User: How can a binder grip a surface where greasy side chains lie among acidic ones, covering the former without stranding the charges of the latter? That is the problem at this site on YceD, the large ribosomal RNA subunit accumulation protein of Pseudomonadota.

The target sequence is: MIENVPEWLDTWRMVAARGCFGGRIHLTKMKRLGDALLDTEGECTYVLEFGHDEGLQIAYVALTVEAQLPLECQRSLQRFLLPVRVSQRMGLIRNEAEESALPPDYEVLLVPANGMLRPVDLVEDELLLAIPLVPVALDTEAVETKWPPTDQETNKTNPFAVLASFKRQ

The starting minibinder, of 67 residues, is: GLPGISEEVYQRILARFDGLPEELKQEMIARAANIAKFLRDDEEANYRLFIRLADRMIKEYREAQGQ

Predicted structure:
């Protein structure tokens, strides 16, 4: 776990300095996100890059987030990890009137009046946005979701055959 | 409205969908309602999150339309 992540950033100072921060955040640190997850095992990684586009006169922050989110598959009812990789450039505005100056490839980020942002809040928001309404494990669920499909009743769908194939790899 | 934001702020979010298909607005409302189950008492933060949801959905819609 990286312990050097600043809790609060002065947004406008970071823009002026072209500040760049990166780190890892345990999922347990993001309580809103944790309520949406099956459990909070694991970490995410992130990068924040502040800058100013001189040609467009836009202050921005670029956020990259990578995570594996523990969720319950709504088809199989099994735990799976949803891979998330998001990269967004957000235009930093002081009020809603400034939104019209942003190009269409910029997302809007309304900076609080005190100018202070928490990296963990930005990361948590991004991860909350990434969770689908109905989580389904598409790639791994078909292979690895099976408990013994009939612990009480042996069945044609035998998850042990899948486990046997894993011991060669 | 949506939990965690005032009706005035909610209507401002919906106004971003003016001139866009009603189905897109209704999808945003459904996604926002799902996210709202996990919010805390911070209307400014909730507003920021819902604006990003709306704008991202609109951007994706426009890209699918070839804009």
């Amino acid at each position: 776990m990286i312990e050097n992540v600043p809790e609060w950033l002065d947004t406008w100072r970071m823009v002026a300095a072209r500040g760049c921060f990166g780190g890892r955040i345990h999922l347990t640190k993001m309580k809103r996100l944790g309520d949406a997850l099956l459990d909070t095992e694991g970490e995410c990684t992130y990068v924040l890059e502040f800058g100013h586009d001189e040609g467009l006169q836009i202050a921005y922050v670029a956020l990259t987030v990578e995570a594996q989110l523990p969720l319950e598959c709504q088809r199989s009812l099994q735990r799976f990890l949803l891979p998330v990789r998001v990269s967004q450039r957000m235009g930093l505005i002081r009020n809603e009137a400034e939104e019209s100056a942003l190009p269409p490839d910029y997302e809007v980020l309304l900076v609080p009046a005190n100018g202070m942002l928490r990296p963990v809040d930005l990361v948590e928001d991004e991860l909350l946005l990434a969770i689908p309404l109905v989580p389904v494990a598409l790639d791994t669920e078909a292979v690895e979701t099976k408990w013994p499909p009939t612990d009480q009743e042996t069945n044609k769908t035998n998850p042990f055959a899948v486990l046997a194939s894993f011991k060669r790899q | 409205g949506l939990p965690g934001i005032s009706e005035e702020v909610y209507q401002r979010i919906l106004a971003r969908f003016d001139g866009l298909p009603e189905e897109l607005k209704q999808e945003m409302i459904a996604r926002a309602a799902n996210i709202a189950k996990f919010l805390r008492d911070d209307e400014e933060a909730n507003y920021r999150l819902f604006i990003r949801l709306a704008d991202r959905m609109i951007k994706e819609y426009r890209e699918a339309q070839g804009q």

Expert: Each mutant of the binder is judged against the baseline, the best design so far. Structures and outcomes alike are computed rather than measured, with every effect drawn from comparing predicted interfaces.

User: Binder R40 meets target R32 and D35, and I51 touches target V108. Binder R52 and R56 both form salt bridges with target E107 and E126. After R40H, I51E, R52F and R56W together, is binding more or less avid?

Expert: Far less avid, the prediction suggests. No reliable pose emerges, so the new contacts are unknown. Removing arginines and adding a carboxylate plausibly suits this acidic surface badly, but no single substitution can be blamed.

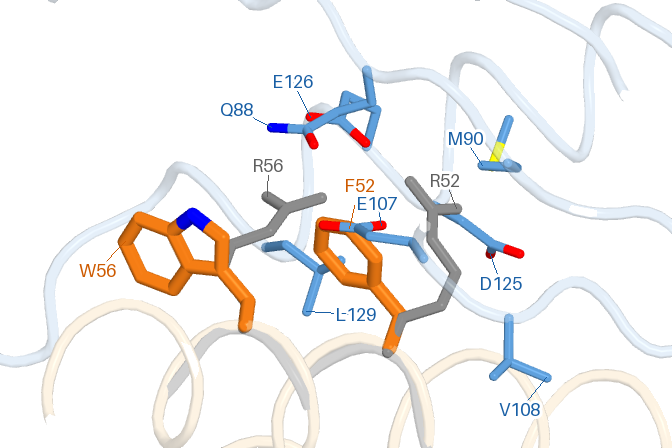
R52F and R56W are laid onto the baseline pose near target Q88, M90, E107, E126 and L129, with old side chains gray, new ones orange and target residues blue. Throughout, dashed lines are the polar contacts of just the one model drawn; the description keeps to bonds found in a majority of the models.

User: Besides its salt bridges, binder R52 rests against target M90 and L129. Does binding survive R52Y intact?

Expert: No, it is predicted to weaken. Tyrosine touches target E107, E126 and L129 and hydrogen-bonds to E126, but the binder shifts and its I51 leaves target V108. The rigid ring may fit poorly here.

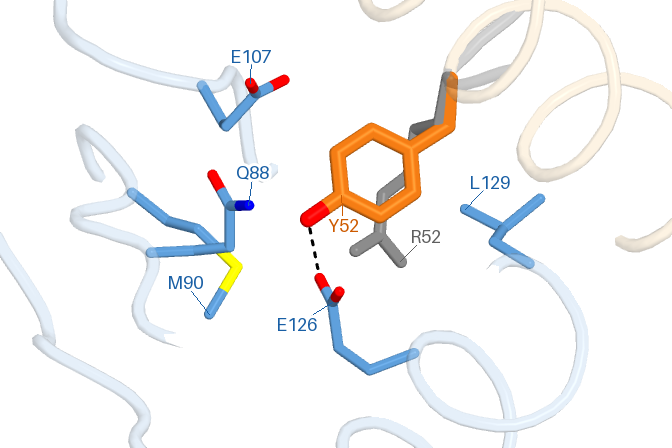
R52Y is shown in the mutant's pose with target Q88, M90, E107, E126 and L129.

User: Binder R12 pairs with target E96, R16 with target E99, and R56 with target E107 and E126, while F38 lies on target D35 and A36. If R12F, R16I, F38L and R56Y were the only differences, would binding remain the same?

Expert: No, modelled binding falls sharply. The pose changes, with F12 and I16 reaching target P159 and V162. L38 retains the old ring's neighbors, and Y56 has no lasting partner. Lost charge pairing may contribute, though the effects cannot be separated.

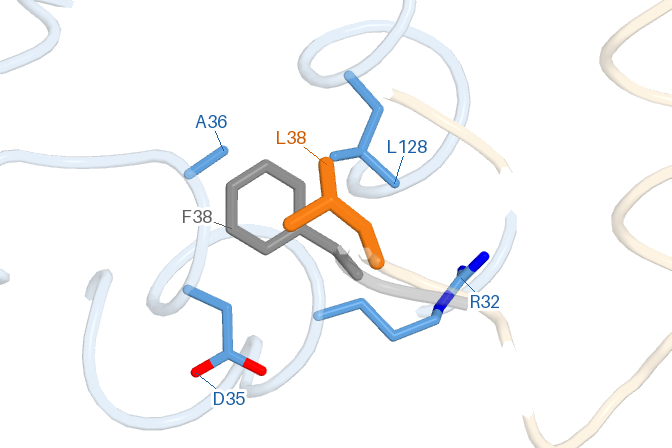
F38L is shown in the mutant's pose with target R32, D35, A36 and L128.

User: R12A alone removes the side chain paired with target E96. Does it represent an improvement?

Expert: Yes, a predicted improvement, and it becomes the baseline. Alanine makes no stable contact, but the binder resettles: its F38 reaches target L128, and its R40 touches target D121 and pairs with D125. Binder Y47 and I51 lose target E96 and V108, respectively. The gain probably comes from this repositioning.

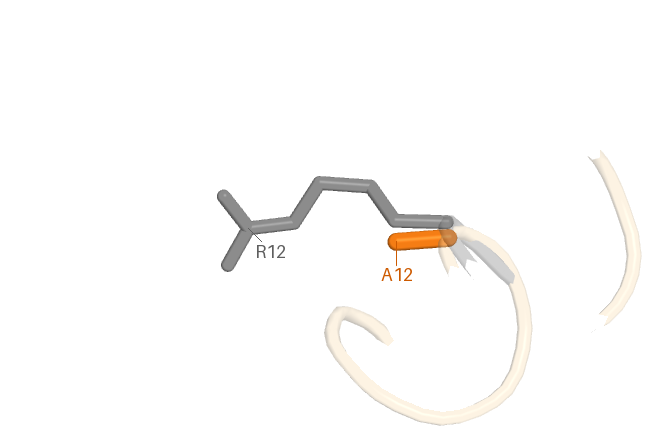
R12A is shown in the mutant's pose, with no target residue near enough to draw.

User: Binder L39, in a loop, only grazes target R32. Would L39Y make the binder better?

Expert: Probably not; the prediction looks worse. Tyrosine also just brushes target R32, while the pose moves and binder R40 loses target D121 and D125. The larger ring may disturb the loop's placement.

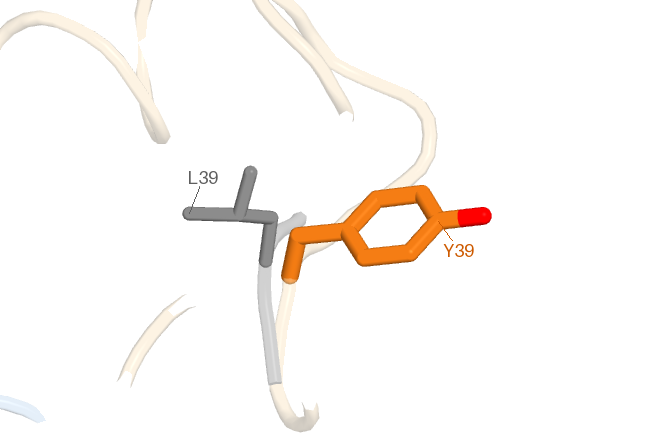
L39Y is shown, with no target residue near enough to draw.

User: Binder E23, in helix 2, has no consistent target contact. After E23R, is binding more or less avid?

Expert: Apparently neither; predicted binding looks unchanged. The pose shifts, but arginine finds no steady partner either, which may explain why reversing the charge matters so little. E23 stays.

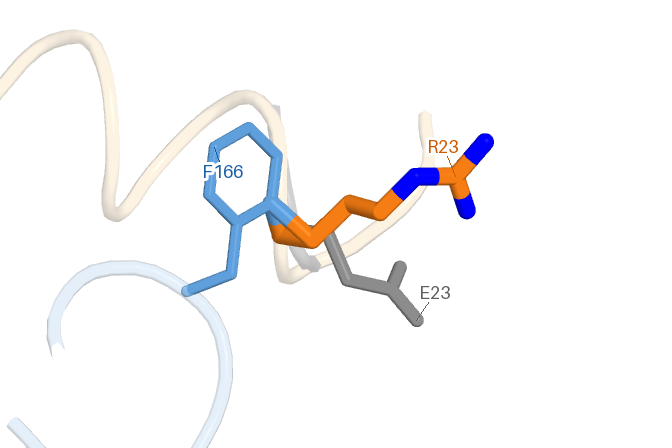
E23R is shown in the mutant's pose with target F166.

User: Binder R48, in helix 3, now forms salt bridges with target E96 and E99. Does binding survive R48I intact?

Expert: Yes, and it is predicted to improve, so R48I joins the baseline. In an adjusted pose, isoleucine sits against target strand residues V108 and L110, and binder Y47 again touches target E96. Covering this nonpolar patch seems worth more than the salt bridges, which must compete with water.

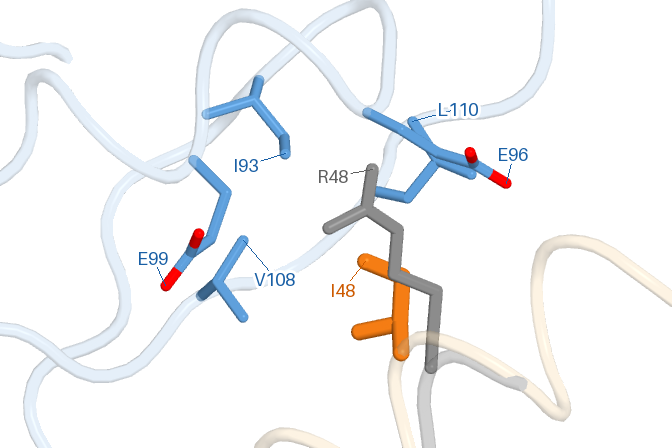
R48I is shown with target I93, E96, E99, V108 and L110.

User: Binder L53, also in helix 3, leans on target L129. With L53V as the only difference, would binding remain the same?

Expert: No, it is expected to decrease. Valine still touches target L129, but binder R52 loses target V108 and L129. A shorter, beta-branched side chain probably supports this helical packing less well.

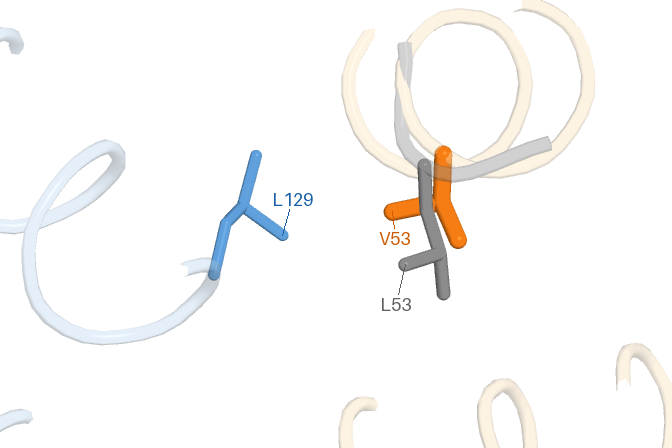
L53V is shown with target L129.

User: Binder A30, in helix 2, touches target L133. Is A30L an improvement?

Expert: No; computed binding is neither better nor worse. Leucine meets the same residue and gains no other partner, so its extra bulk apparently adds little. A30 stays.

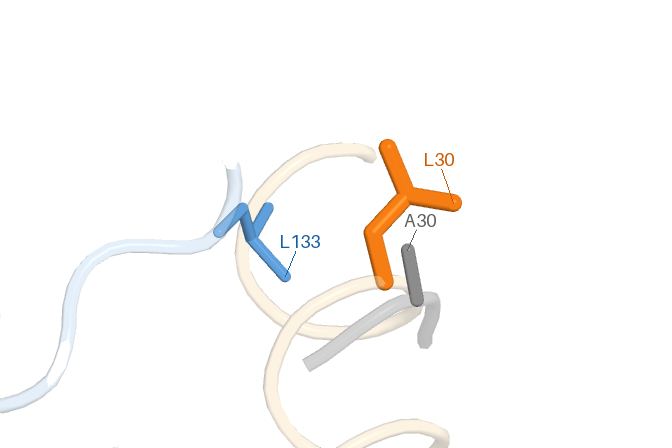
A30L is shown with target L133.

User: Binder loop residue F38 contacts target D35, A36 and L128, and its backbone hydrogen-bonds to target R32. Would F38K make the binder better?

Expert: Probably not; it looks worse in the prediction. Lysine keeps target D35 and A36 but loses L128 and the hydrogen bond, and binder N34 leaves target L133. A flexible, charged chain seems a poor replacement for the broad nonpolar ring.

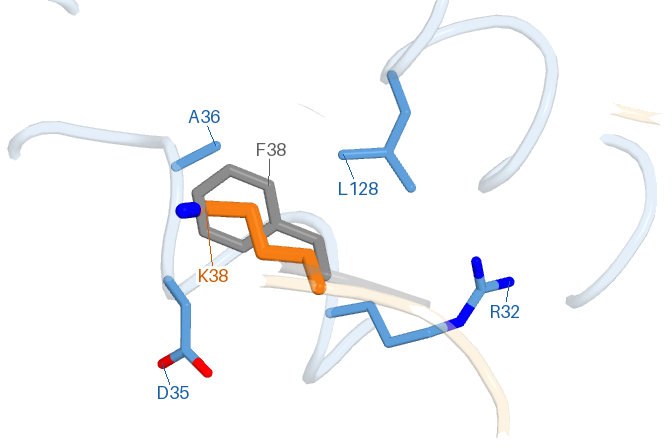
F38K is shown with target R32, D35, A36 and L128.

User: Alongside those F38 contacts, binder R16 pairs with target E99, R40 pairs with target D125, and L53 touches target L129. After R16Y, F38I, R40H and L53F, is binding more or less avid?

Expert: Much less avid, by the prediction. The binder cannot be placed with confidence, so no new contacts explain the result. Losing charge pairs and reshaping nonpolar contacts could both contribute.

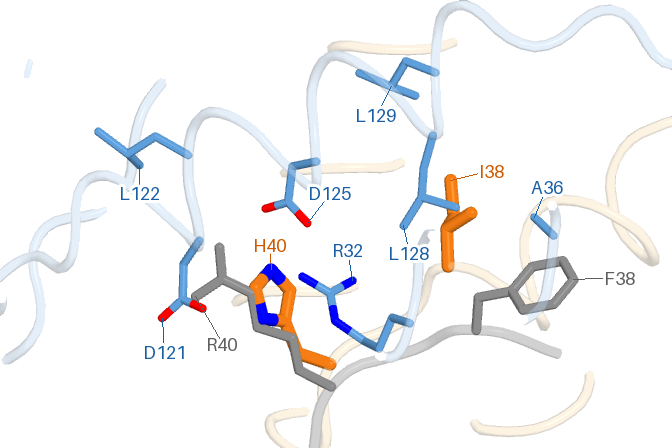
F38I and R40H are laid onto the baseline pose near target R32, A36, D121, D125 and L128.

User: Binder I35, in helix 2, only skims target L128 and L129. Does binding survive I35W intact?

Expert: No, modelled binding weakens. Tryptophan makes fuller contact with both leucines, but the binder shifts. Its R31 loses a hydrogen bond to the backbone of target L129, and its L49 leaves that residue too. The large ring may wedge neighboring contacts apart.

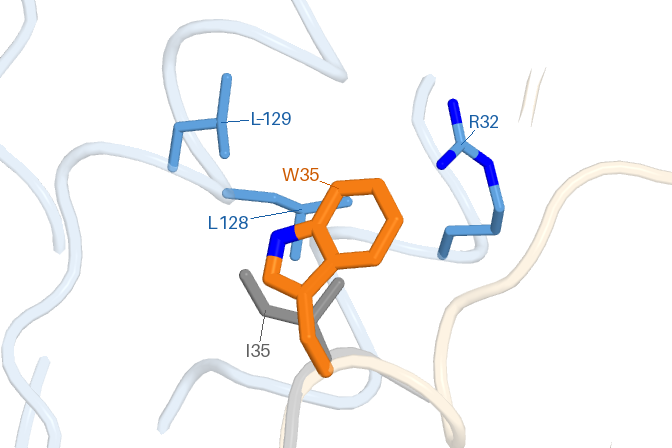
I35W is shown with target R32, L128 and L129.

User: If L53E, replacing the leucine against target L129, were the only difference, would binding remain the same?

Expert: No, a decrease is predicted. Glutamate still reaches target L129, but binder R52 loses that contact, as it does with L53V. Leucine's shape seems to support its neighbor, and a carboxylate is probably unwelcome beside a nonpolar side chain.

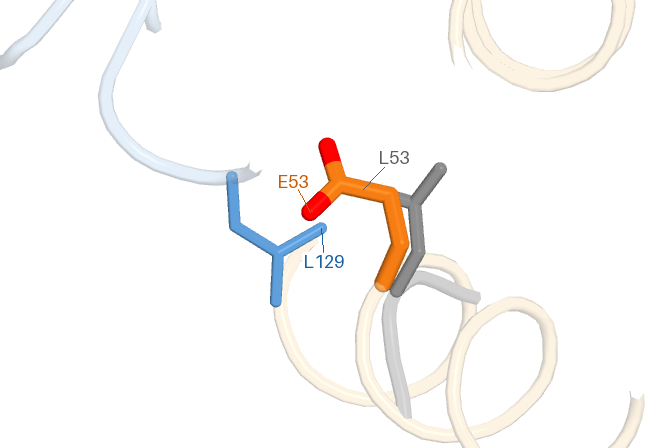
L53E is shown in the mutant's pose with target L129.

User: Binder R52 bridges to target E107 and E126 and touches V108 and L129. Does R52V represent an improvement?

Expert: No; predicted binding is about level, and R52 stays. The pose shifts, and valine merely brushes target E107, V108 and L129. These salt bridges therefore look dispensable. The trouble with R52Y may be its bulk, although that mutant has a different baseline.

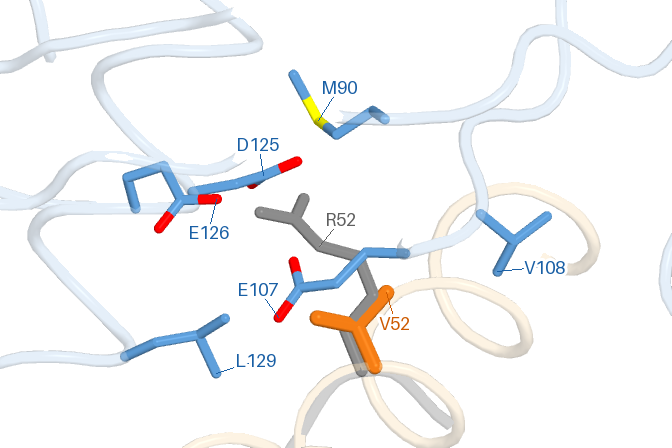
R52V is shown with target M90, E107, V108, D125, E126 and L129.

User: Binder A45, in helix 3, has no regular partner on the target. Would A45Q make the binder better?

Expert: Probably, yes; the prediction improves, and A45Q is carried forward. Glutamine hydrogen-bonds to the backbone of target L110, although binder R52 loses target V108. The longer side chain likely helps by reaching a polar backbone group that alanine cannot satisfy.

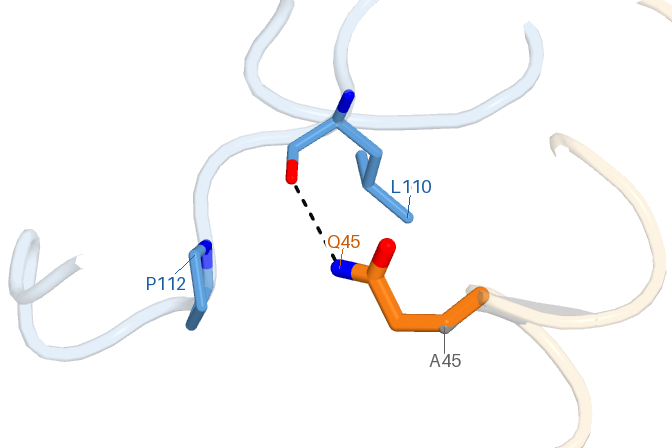
A45Q is shown with target L110 and P112.

User: Binder R40 lies against the like-charged target R32 but pairs with target D121 and D125. After R40Y, is binding more or less avid?

Expert: Far less avid, according to the prediction. Tyrosine hydrogen-bonds to target R32 and D125, but the salt bridges disappear, as do the hydrogen bonds from binder F38 and Q45. The aspartates appear to need a positive partner here.

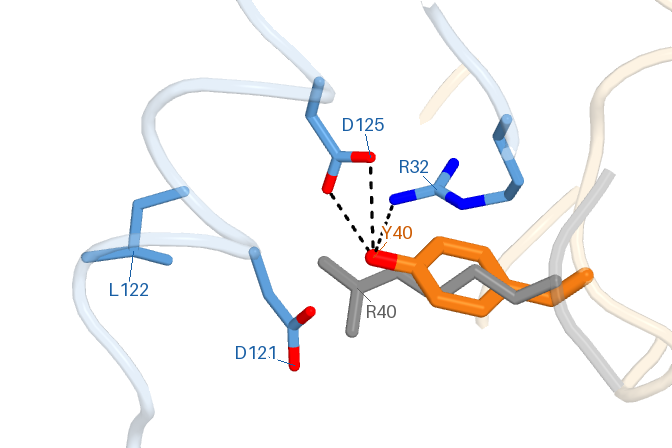
R40Y is shown with target R32, D121, L122 and D125.

User: Binder I48 covers target V108 and L110. Does binding survive I48E intact?

Expert: No, it is predicted to weaken greatly. Glutamate touches target L109 and hydrogen-bonds to the backbone of L110, while the pose moves and binder F38 loses target L128. The likely cost is uncovering the nonpolar patch and bringing negative charge near target E96 and E99.

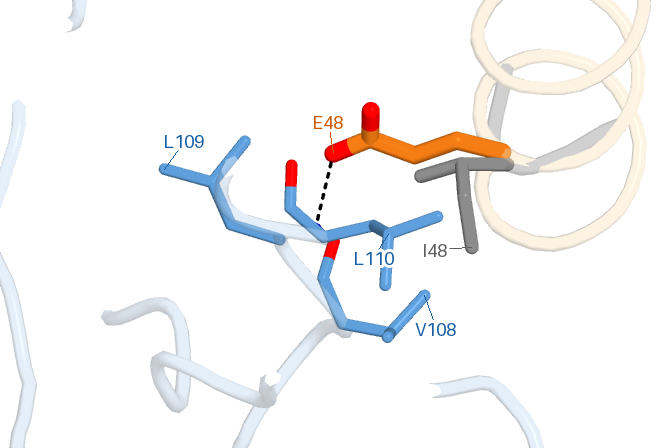
I48E is shown in the mutant's pose with target V108, L109 and L110.

User: Binder A12 and M28 lack stable target contacts, I35 grazes target L128 and L129, and I48 covers target V108 and L110. With A12R, M28F, I35L and I48F together, would binding remain the same?

Expert: No, it is predicted to increase, and all four are kept. F48 spans target I93, E96, V108 and L110. Binder R12 pairs with target E96 again, and binder Y47 hydrogen-bonds to it. F28 has no steady contact, and L35 still only grazes the leucines. Wider coverage by F48 is a plausible contributor, but no mutant isolates it.

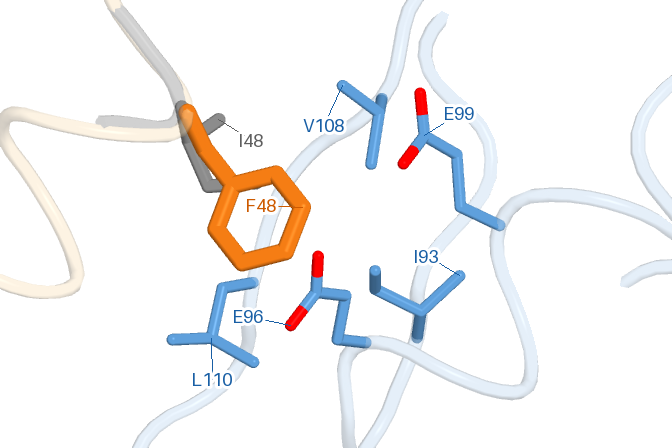
I48F is shown with target I93, E96, E99, V108 and L110.

User: Which design ranks best overall?

Expert: That last mutant, which has a confidently modelled interface and is predicted to bind far better than the start. Its net substitutions are M28F, I35L, A45Q and R48F.

Its sequence is: GLPGISEEVYQRILARFDGLPEELKQEFIARAANLAKFLRDDEEQNYFLFIRLADRMIKEYREAQGQ

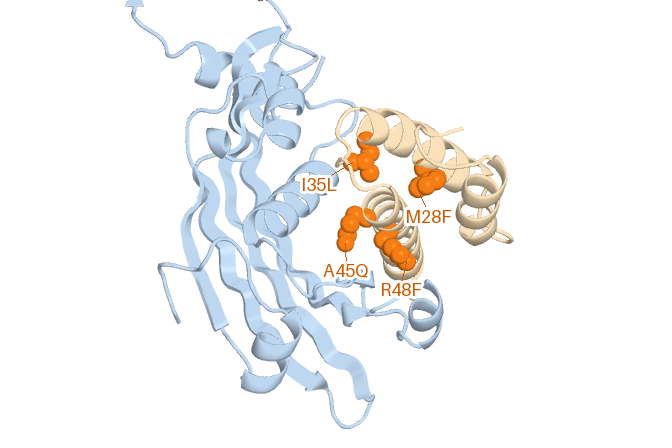
The whole final complex is shown with the target pale blue, the binder pale orange and side chains that differ from the start as orange spheres.

User: What does this target want from a binder?

Expert: The predictions favor nonpolar packing from helix 3, with isoleucine or perhaps phenylalanine at binder position 48 over target V108 and L110, and leucine at 53 against target L129. They also favor glutamine at binder position 45 to reach the backbone of target L110. In the binder's loop, they prefer phenylalanine at 38 against target D35, A36 and L128, and arginine at 40 beside target D121 and D125.

Other salt bridges seem less decisive: binder R52 can give way to valine, position 12 depends on context, and R16 and R56 are never changed alone. The predictions argue against glutamate at binder position 48 or 53, valine at 53, lysine at 38, tryptophan at 35, and tyrosine at 39, 40 or 52.